The target is an archaeal MIP18 family-like domain-containing protein.

Target sequence: MMKCGRIINIRFLFFSQTLWRRTVLTELEEKVRKEVGNVVDPETGLTFGQMNMITSVKETEPGVVQIEFVPSSPFCPIAFKLAMDVKNAAAKVEGVKRAIVHCRGHTMEEAINKMVNK

Starting antibody Fv, with VH and VL each numbered sequentially: VH: QVQLVQSGAEVKKPGASVKVSCKAFGYTFTDWLIHWVRQAPGQGLEWVGWINPEFGTTNYAQKFQGRVTMTRDTSISTAYMELSRLRSDDTAVYYCARIAGSSLEFDIWGQGTMVTVSS VL: DIQMTQSPSSVSASVGDRVTIACRASESITFFLNWYQQRPGKAPQLLIYAASKLHSGVPSRFSGSGSGTDFTLTINSLQPEDFATYYCQQGWNLPYTFGGGTKLEIK

Here is the predicted structure of the unmutated complex.
């Protein structure tokens, strides 16, 4: 049985989080990153922020945000649901007109991205 | 032989608390969320919440917020659910169950613990 | 919350019959629909997951179909041990919710 992410596998999170400057984030990008980072992974019970699964949030046009999401396993069987959870969390932030989710690092990422951004 | 074994039946008066245990066998206890689901006599199934056994974090259904506490002891692979301020409509069989990742299905269930609340 | 509606609430059937049980979600749950069998006095047991996949050890006379909001459990050629209550459950969003159950009784 394949599991999206073992609870223990959180240790594999990338940790060099000392990220680049806040001065490059818009107010909307900060709000969206906070909101999508609070989504809970139903297999681990931890937030996407705690698991470091949200790797990019960019406002490419006013109200249009692009969100990069990396599931904890390339074989995660619920990755589509997780991508939908990211999209839905982003969409509820005031000021977001469109949220575009980019699943990365998954064997089905092209299909997931096509379906989630329909 | 993966299994969840629960503590025995309890009879409680309204206003009391009950604590049900759920011991895991045959798998790594800290790798899987433990969920609690209850079933009133002759009725359907109602989700109560989950606990992450590794970190002790929890999520409770809104109707149980403030009355339910889920804990665990990793040294004995055991999860606990405590329900306080019991009332007669809390009478139910309480199940612990393990969730699986394919469609978030409950693949292993404990045998159930009957909790009866009567005056 | 996602409401799960099962029909019928009960059905009487004979050994050898084919029985179909429906489950409808109040919003799309894609394929995150699971079926359980519960015999009297016992815990539920997983029967079908991901709408159509049989759990290990489940006889092939059981099958599931559907996606989105409408799902069906089918039991071909009923056996005496199949007389039980059946529940659907959605795993799409918390709180996870169950259908009201379908009690399958011997005719």
């Amino acid at each position: 049985m394949m599991k999206c992410g073992r609870i223990i596998n959180i240790r594999f999170l990338f940790f060099s989080q000392t990220l680049w400057r806040r001065t490059v984030l818009t107010e909307l990008e900060e709000k969206v990153r906070k909101e999508v980072g609070n989504v809970v992974d139903p297999e681990t019970g931890l937030t996407f922020g705690q698991m470091n699964m949200i790797t990019s949030v960019k406002e490419t046009e006013p109200g249009v945000v692009q969100i990069e999401f990396v599931p904890s396993s390339p074989f995660c069987p619920i990755a589509f649901k997780l991508a939908m959870d990211v999209k839905n969390a982003a969409a509820k932030v005031e000021g977001v007109k469109r949220a575009i989710v980019h699943c990365r690092g998954h064997t089905m990422e092209e299909a997931i991205n096509k379906m989630v951004n329909k | 032989q993966v299994q969840l074994v629960q503590s025995g039946a309890e009879v409680k008066k309204p206003g009391a608390s009950v604590k049900v245990s759920c011991k895991a066998f045959g798998y790594t206890f800290t790798d899987w969320l433990i969920h609690w689901v209850r079933q009133a006599p002759g009725q359907g199934l109602e989700w109560v919440g989950w606990i992450n056994p590794e970190f002790g974090t929890t999520n409770y259904a809104q109707k149980f917020q403030g009355r339910v506490t889920m804990t665990r002891d990793t040294s004995i692979s055991t999860a606990y659910m405590e329900l306080s301020r019991l009332r007669s409509d809390d009478t139910a069989v309480y199940y612990c169950a393990r969730i699986a990742g394919s469609s978030l299905e409950f693949d292993i269930w404990g045998q159930g613990t009957m909790v009866t609340v009567s005056s | 919350d996602i409401q799960m509606t099962q029909s019928p609430s009960s059905v009487s059937a004979s050994v050898g019959d084919r029985v179909t049980i429906a489950c409808r979600a109040s919003e799309s749950i894609t394929f995150f629909l699971n079926w359980y069998q519960q015999r009297p006095g016992k815990a539920p047991q997983l029967l079908i997951y991901a709408a159509s996949k049989l759990h290990s050890g489940v006889p092939s006379r059981f099958s599931g179909s559907g996606s989105g909001t409408d799902f069906t459990l089918t039991i071909n050629s009923l056996q005496p041990e199949d007389f039980a209550t059946y529940y659907c459950q959605q795993g799409w969003n918390l709180p996870y919710t169950f259908g009201g159950g379908t009690k399958l009784e011997i005719k």

All structures and binding outcomes here are computational predictions, and none has been measured.

## Round 1: VH L33H

Q: VH Leu33, in CDR-H1, lies against the target loop residues Glu43, Thr44 and Gly45. How does the swap L33H compare with the starting baseline?

A: Predicted binding is greatly reduced, and the starting design remains the baseline. The variant cannot be placed reliably on the target, so its contacts are unknown. A polar, rigid histidine ring probably fits this stretch of loop less well than a nonpolar leucine.

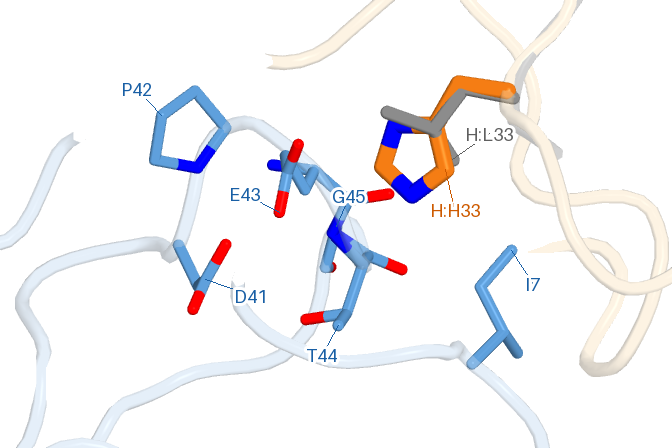
VH L33H laid onto the earlier pose near target Glu43, Thr44 and Gly45, with the old side chain gray, the new one orange and target residues blue. The close-ups each come from a single predicted structure, whose polar contacts are dashed; some don't hold up in repeat predictions, and the text doesn't count them.

## Round 2: VH E54D + T57N

Q: In CDR-H2, VH Glu54 rests against target Ile7, while VH Thr57 only grazes target Gly45. What follows from E54D + T57N?

A: Computed binding goes up, and both swaps enter the baseline. Asn57 hydrogen-bonds to the backbone of target Gly45, while Asp54 has no lasting contact. VH Trp32 also loses target Met1, and VH Phe55 loses target Ile7. The new hydrogen bond may outweigh the lost packing, though neither swap is tested alone.

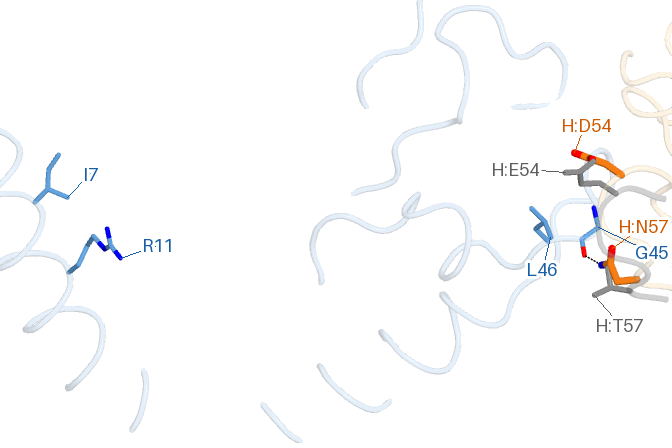
VH E54D + T57N with target Ile7, Arg11, Gly45 and Leu46.

## Round 3: VH L104V + VL F31Y

Q: VH Leu104, in CDR-H3, touches target Pro42 and Lys81, whereas VL Phe31, in CDR-L1, has no consistent partner. What does VH L104V + VL F31Y do?

A: The variant is a far poorer predicted binder, and neither swap is kept. No dependable pose emerges. Valine may be too short to fill leucine's place, but an effect of the added tyrosine hydroxyl cannot be excluded.

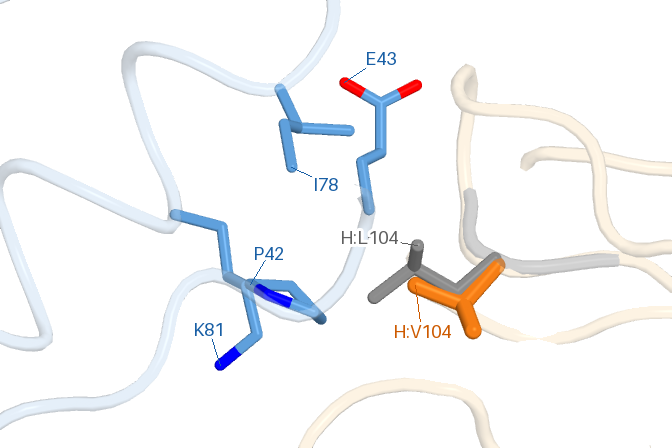
VH L104V laid onto the earlier pose, with target Pro42, Glu43, Ile78 and Lys81.

## Round 4: VL T30M + W92Y

Q: VL Thr30, in CDR-L1, just reaches target Phe80. VL Trp92, in CDR-L3, covers Phe80, Lys81 and Met84 on a target helix and hydrogen-bonds to Lys81 through its own backbone. How does T30M + W92Y fare?

A: Predicted affinity rises, and the pair is carried forward. Met30 lies across target Phe80, Met84 and Met115. Tyr92 keeps the backbone hydrogen bond and the packing with Lys81 but gives up the other two residues. The long, flexible methionine appears to take over and extend coverage of this hydrophobic patch, although the credit belongs to the two swaps together.

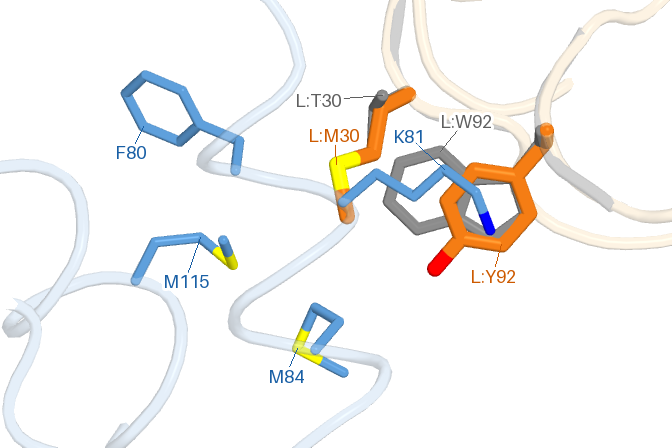
VL T30M + W92Y with target Phe80, Lys81, Met84 and Met115, the old binder laid onto the new pose.

## Round 5: VL F32L

Q: The ring of VL Phe32, in CDR-L1, meets target Ile78 and Lys81. What happens with F32L?

A: This is a better predicted binder and becomes the baseline. Leu32 retains only the contact with Lys81, and VH Leu104 stops touching that lysine. The contacts alone do not explain the gain. Perhaps a smaller hydrophobic side chain lets the neighboring loops settle more comfortably.

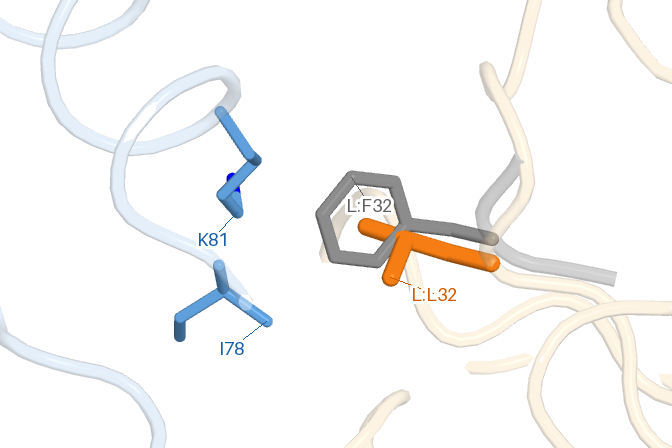
VL F32L beside target Ile78 and Lys81.

## Round 6: VH I99L

Q: VH Ile99, in CDR-H3, makes no sustained contact with the target. What comes of moving its side-chain branch with I99L?

A: Predicted binding is improved, so Leu99 joins the baseline. It only brushes target Pro42, which seems too little to account for the result. Leucine's shape may suit the packing at the base of CDR-H3 better than the beta-branched isoleucine does.

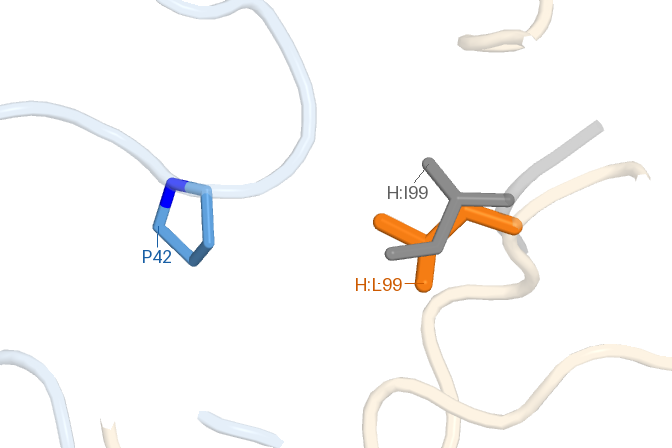
VH I99L near target Pro42.

## Round 7: VH W32E

Q: VH Trp32, in CDR-H1, leans on target Lys3. What is the effect of placing a negative charge there with W32E?

A: Computed binding goes down, and Trp32 stays. Glu32 forms a salt bridge with Lys3, but the backbone of VH Asp31 loses its hydrogen bond to the same lysine. An exposed charge pair often gains little over contact with water, and an aromatic ring here may help hold CDR-H1 in shape.

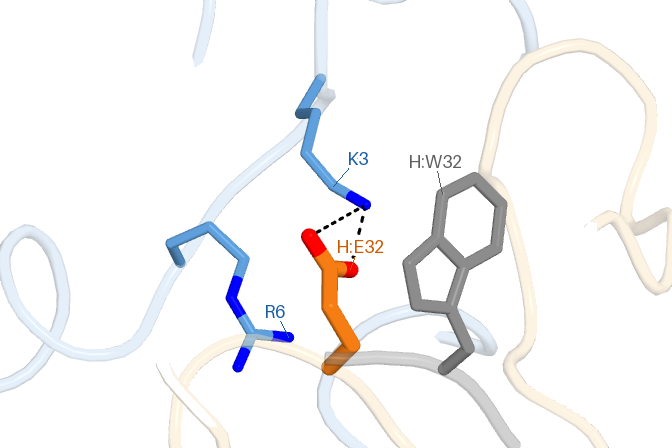
VH W32E with target Lys3 and Arg6.

## Round 8: VH S102I

Q: VH Ser102, in CDR-H3, skims target Pro77 and Ile78. How does the larger, nonpolar side chain of S102I perform?

A: It is inferior by the score, leaving the baseline as it is. Ile102 does settle against Pro77, so the new contact does not explain the decline. A bulky, beta-branched residue may strain a turn that accommodates serine easily.

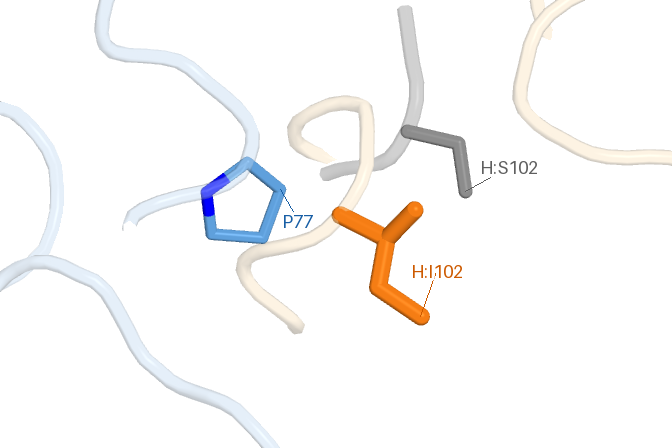
VH S102I next to target Pro77.

## Round 9: VH N52S + VL Y96T

Q: VH Asn52, in CDR-H2, hydrogen-bonds to the backbone of target Thr44, and VL Tyr96, in CDR-L3, lightly touches target Pro42. Where does VH N52S + VL Y96T lead?

A: Predicted affinity falls sharply, and both swaps are dropped. The modelled pose is too uncertain to show contacts. Serine may not reach the Thr44 backbone, and removing the tyrosine ring may loosen the junction of VH and VL. Either or both could be responsible.

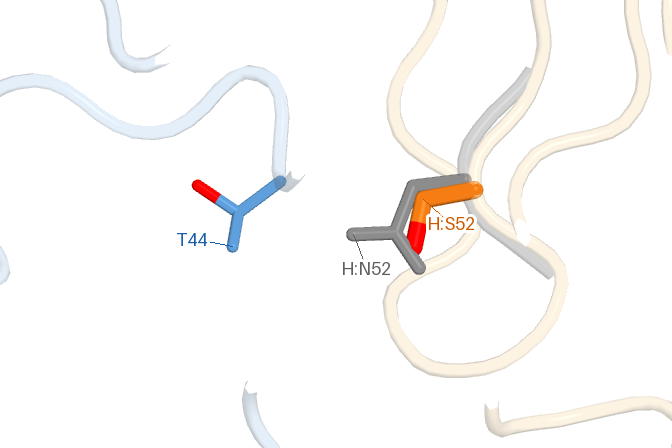
VH N52S laid onto the earlier pose beside target Thr44.

## Round 10: VH L104G

Q: In the current baseline, VH Leu104 sits against target Pro42 and Ile78. What results when L104G removes its side chain?

A: Computed binding goes far down, so Leu104 is retained. Gly104 has no stable contact. VH Ser102 picks up hydrogen bonds to target Met2 and Glu43, along with packing against Glu43. Meanwhile, VH Asp31 loses its bond to target Lys3, and VL Met30 leaves target Met84 and Met115. Such widespread changes suggest that leucine steadies the whole interface by bridging two target loops.

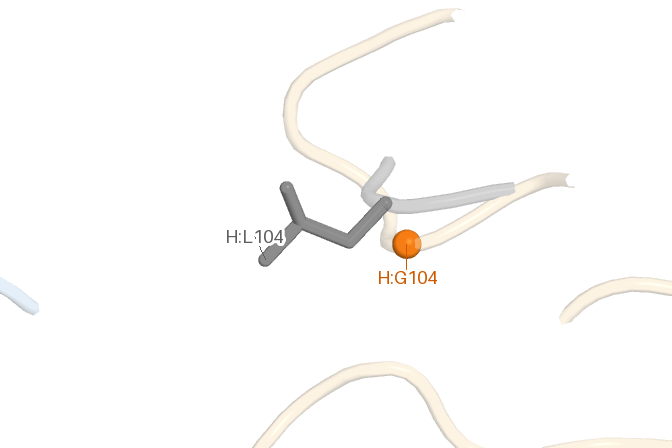
VH L104G, the old binder laid onto the new pose, with no target residue close enough to be drawn.

## Round 11: VH L99N + VL Y92D

Q: VH Leu99 is in marginal contact with target Pro42, while VL Tyr92 holds target Lys81 by packing and a backbone hydrogen bond. How does the more polar pair VH L99N + VL Y92D compare?

A: It is far inferior by the score and is not adopted. Asn99 hydrogen-bonds to the Pro42 backbone, and Asp92 keeps its backbone bond to Lys81 but loses the packing. The pose shifts, separating VH Leu104 from target Ile78 and VL Met30 from target Met84, and breaking the bond from VH Asp31 to target Lys3. One added hydrogen bond probably cannot repay the lost nonpolar support, though each swap's share is unknown.

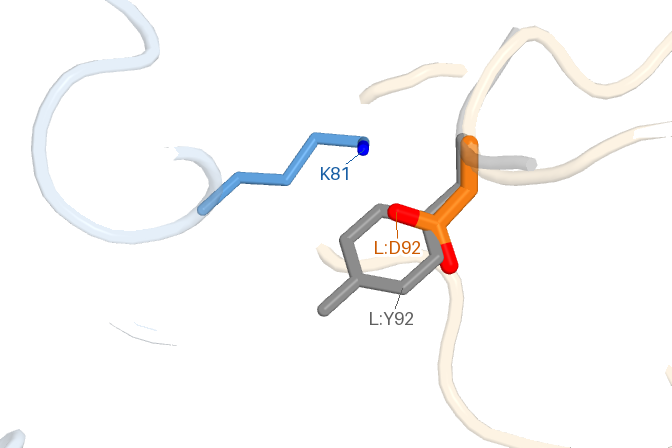
VL Y92D with target Lys81, the old binder laid onto the new pose.

## Round 12: VH F55L + N57S

Q: In CDR-H2, VH Phe55 contacts target Leu46, and VH Asn57 bonds to the backbone of target Gly45. What does F55L + N57S bring?

A: Predicted binding is reduced, and the baseline stands. Leu55 still meets Leu46, but Ser57 loses the hydrogen bond and hardly reaches Gly45. This fits a useful role for Asn57, as in round 2, although the smaller side chain at 55 may also contribute.

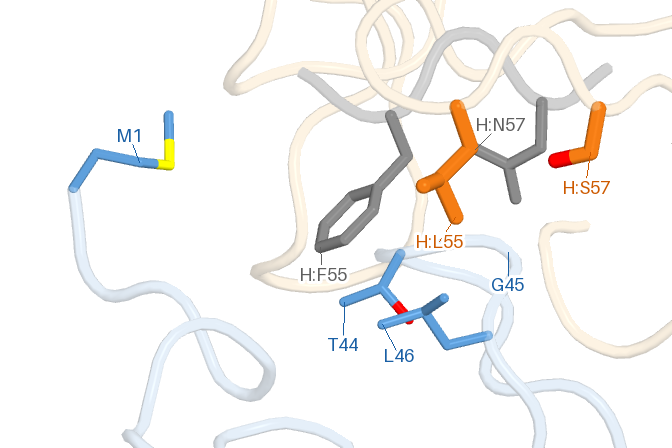
VH F55L + N57S with target Met1, Thr44, Gly45 and Leu46.

## Round 13: VH G101Y

Q: VH Gly101, in CDR-H3, makes glancing contact with target Glu43, Pro77 and Ile78. What happens when G101Y adds an aromatic ring?

A: The result is a poorer predicted binder, so glycine stays. Tyr101 lies against Glu43, yet the large ring may be awkward to accommodate where two target loops approach CDR-H3.

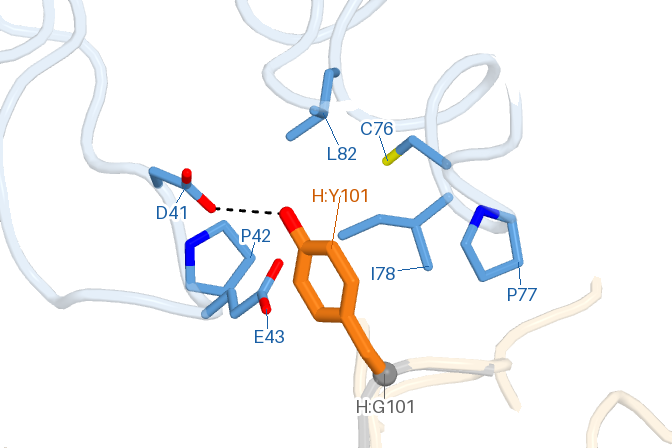
VH G101Y among target residues including Pro42, Glu43, Pro77 and Ile78.

## Round 14: VH G101V

Q: The same VH Gly101, at the edge of target Glu43, Pro77 and Ile78, now becomes valine. How does G101V fare?

A: Predicted binding is essentially unchanged, and the baseline keeps Gly101. Val101 contacts target Lys3 and Glu43, and VH Leu104 regains target Lys81. The site seems to have room for a modest side chain, but the extra packing may only offset a cost in loop geometry.

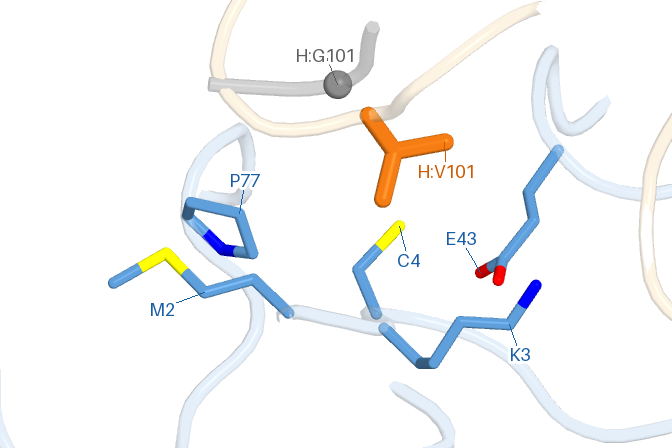
VH G101V near target Lys3, Glu43 and Pro77.

## Round 15: VH D54G + S103M

Q: VH Asp54, in CDR-H2, has no regular target partner, and VH Ser103, in CDR-H3, faintly touches target Ile78. What is the outcome of D54G + S103M?

A: Predicted affinity falls steeply, and neither swap is carried forward. Gly54 still lacks a partner, while Met103 rests on target Pro77. These contacts leave so large a loss unexplained. Glycine could make CDR-H2 too flexible, or methionine could crowd CDR-H3.

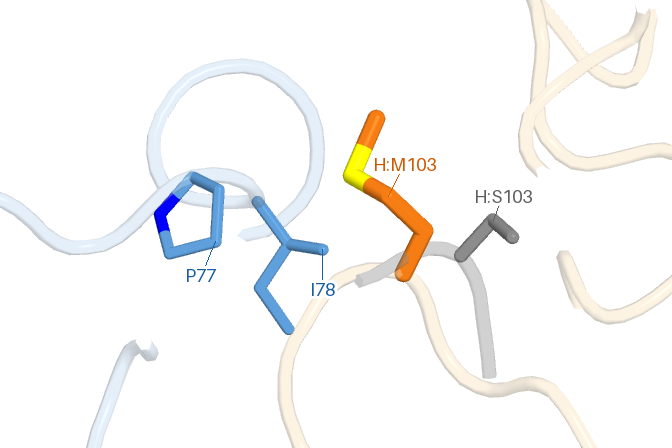
VH S103M with target Pro77 and Ile78, the old binder laid onto the new pose.

## Round 16: VH W32F + D54E

Q: VH Trp32 lies against target Lys3, and VH Asp54 has no persistent contact. What does W32F + D54E do?

A: Computed binding stays about level, and the baseline is kept. Neither Phe32 nor Glu54 touches the target consistently. Unless the swaps offset each other, packing against Lys3 is dispensable and either acid serves at 54. Together with round 7, this suggests that aromatic character at 32 matters more than that particular contact.

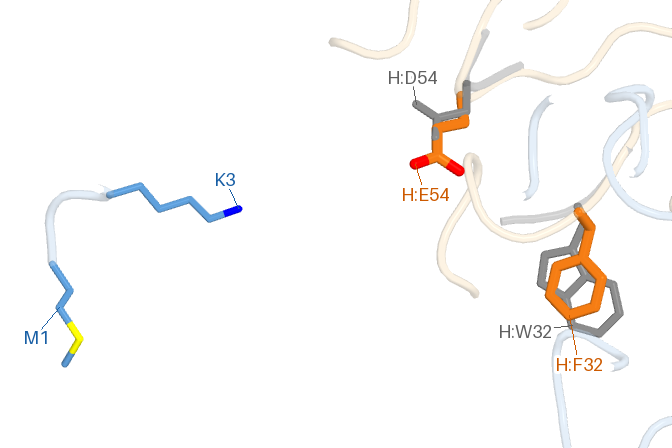
VH W32F + D54E with target Met1 and Lys3.

## The best design and what the target favors

The best design is the baseline from round 6, carrying VH E54D + T57N + I99L and VL T30M + F32L + W92Y. Its predicted binding is greatly improved over the start, and its interface is modelled with confidence.

Final sequence: VH: QVQLVQSGAEVKKPGASVKVSCKAFGYTFTDWLIHWVRQAPGQGLEWVGWINPDFGNTNYAQKFQGRVTMTRDTSISTAYMELSRLRSDDTAVYYCARLAGSSLEFDIWGQGTMVTVSS VL: DIQMTQSPSSVSASVGDRVTIACRASESIMFLLNWYQQRPGKAPQLLIYAASKLHSGVPSRFSGSGSGTDFTLTINSLQPEDFATYYCQQGYNLPYTFGGGTKLEIK

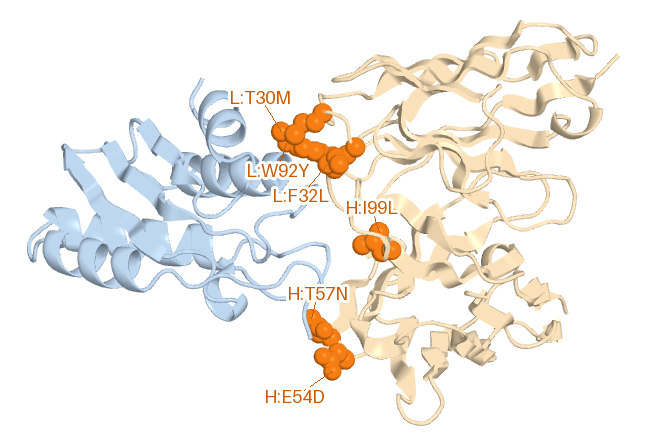
The whole final complex, with the target pale blue, the binder pale orange and the side chains that differ from the start as orange spheres.

Along the target loop from Pro42 to Leu46, the predictions favor nonpolar packing combined with hydrogen bonds to the backbone. VH Leu33, Trp50 and Phe55 supply the packing, while the amides of VH Asn52 and Asn57 reach target Thr44 and Gly45. VH Leu104 links target Pro42 and Ile78, and leucine is preferred to isoleucine at VH 99. Near target Lys3, the favored arrangement is a backbone hydrogen bond from VH Asp31 with an aromatic residue at VH 32.

On the helical side, the predictions favor a long hydrophobic side chain, VL Met30, over target Phe80, Met84 and Met115, in combination with VL Tyr92. Target Lys81 is held by packing from VL Met30, Leu32 and Tyr92 and by hydrogen bonds from the Tyr92 backbone and VL Asn93.

The predictions disfavor histidine at VH 33, glutamate at VH 32, removal of the VH 104 side chain, and polar residues at VH 99 and VL 92 together. Paired swaps that shorten either CDR-H2 asparagine also score lower. Added bulk at VH 101 to 103 brings no predicted gain in any variant tried, even where it creates contacts, so small residues remain the favored choice there.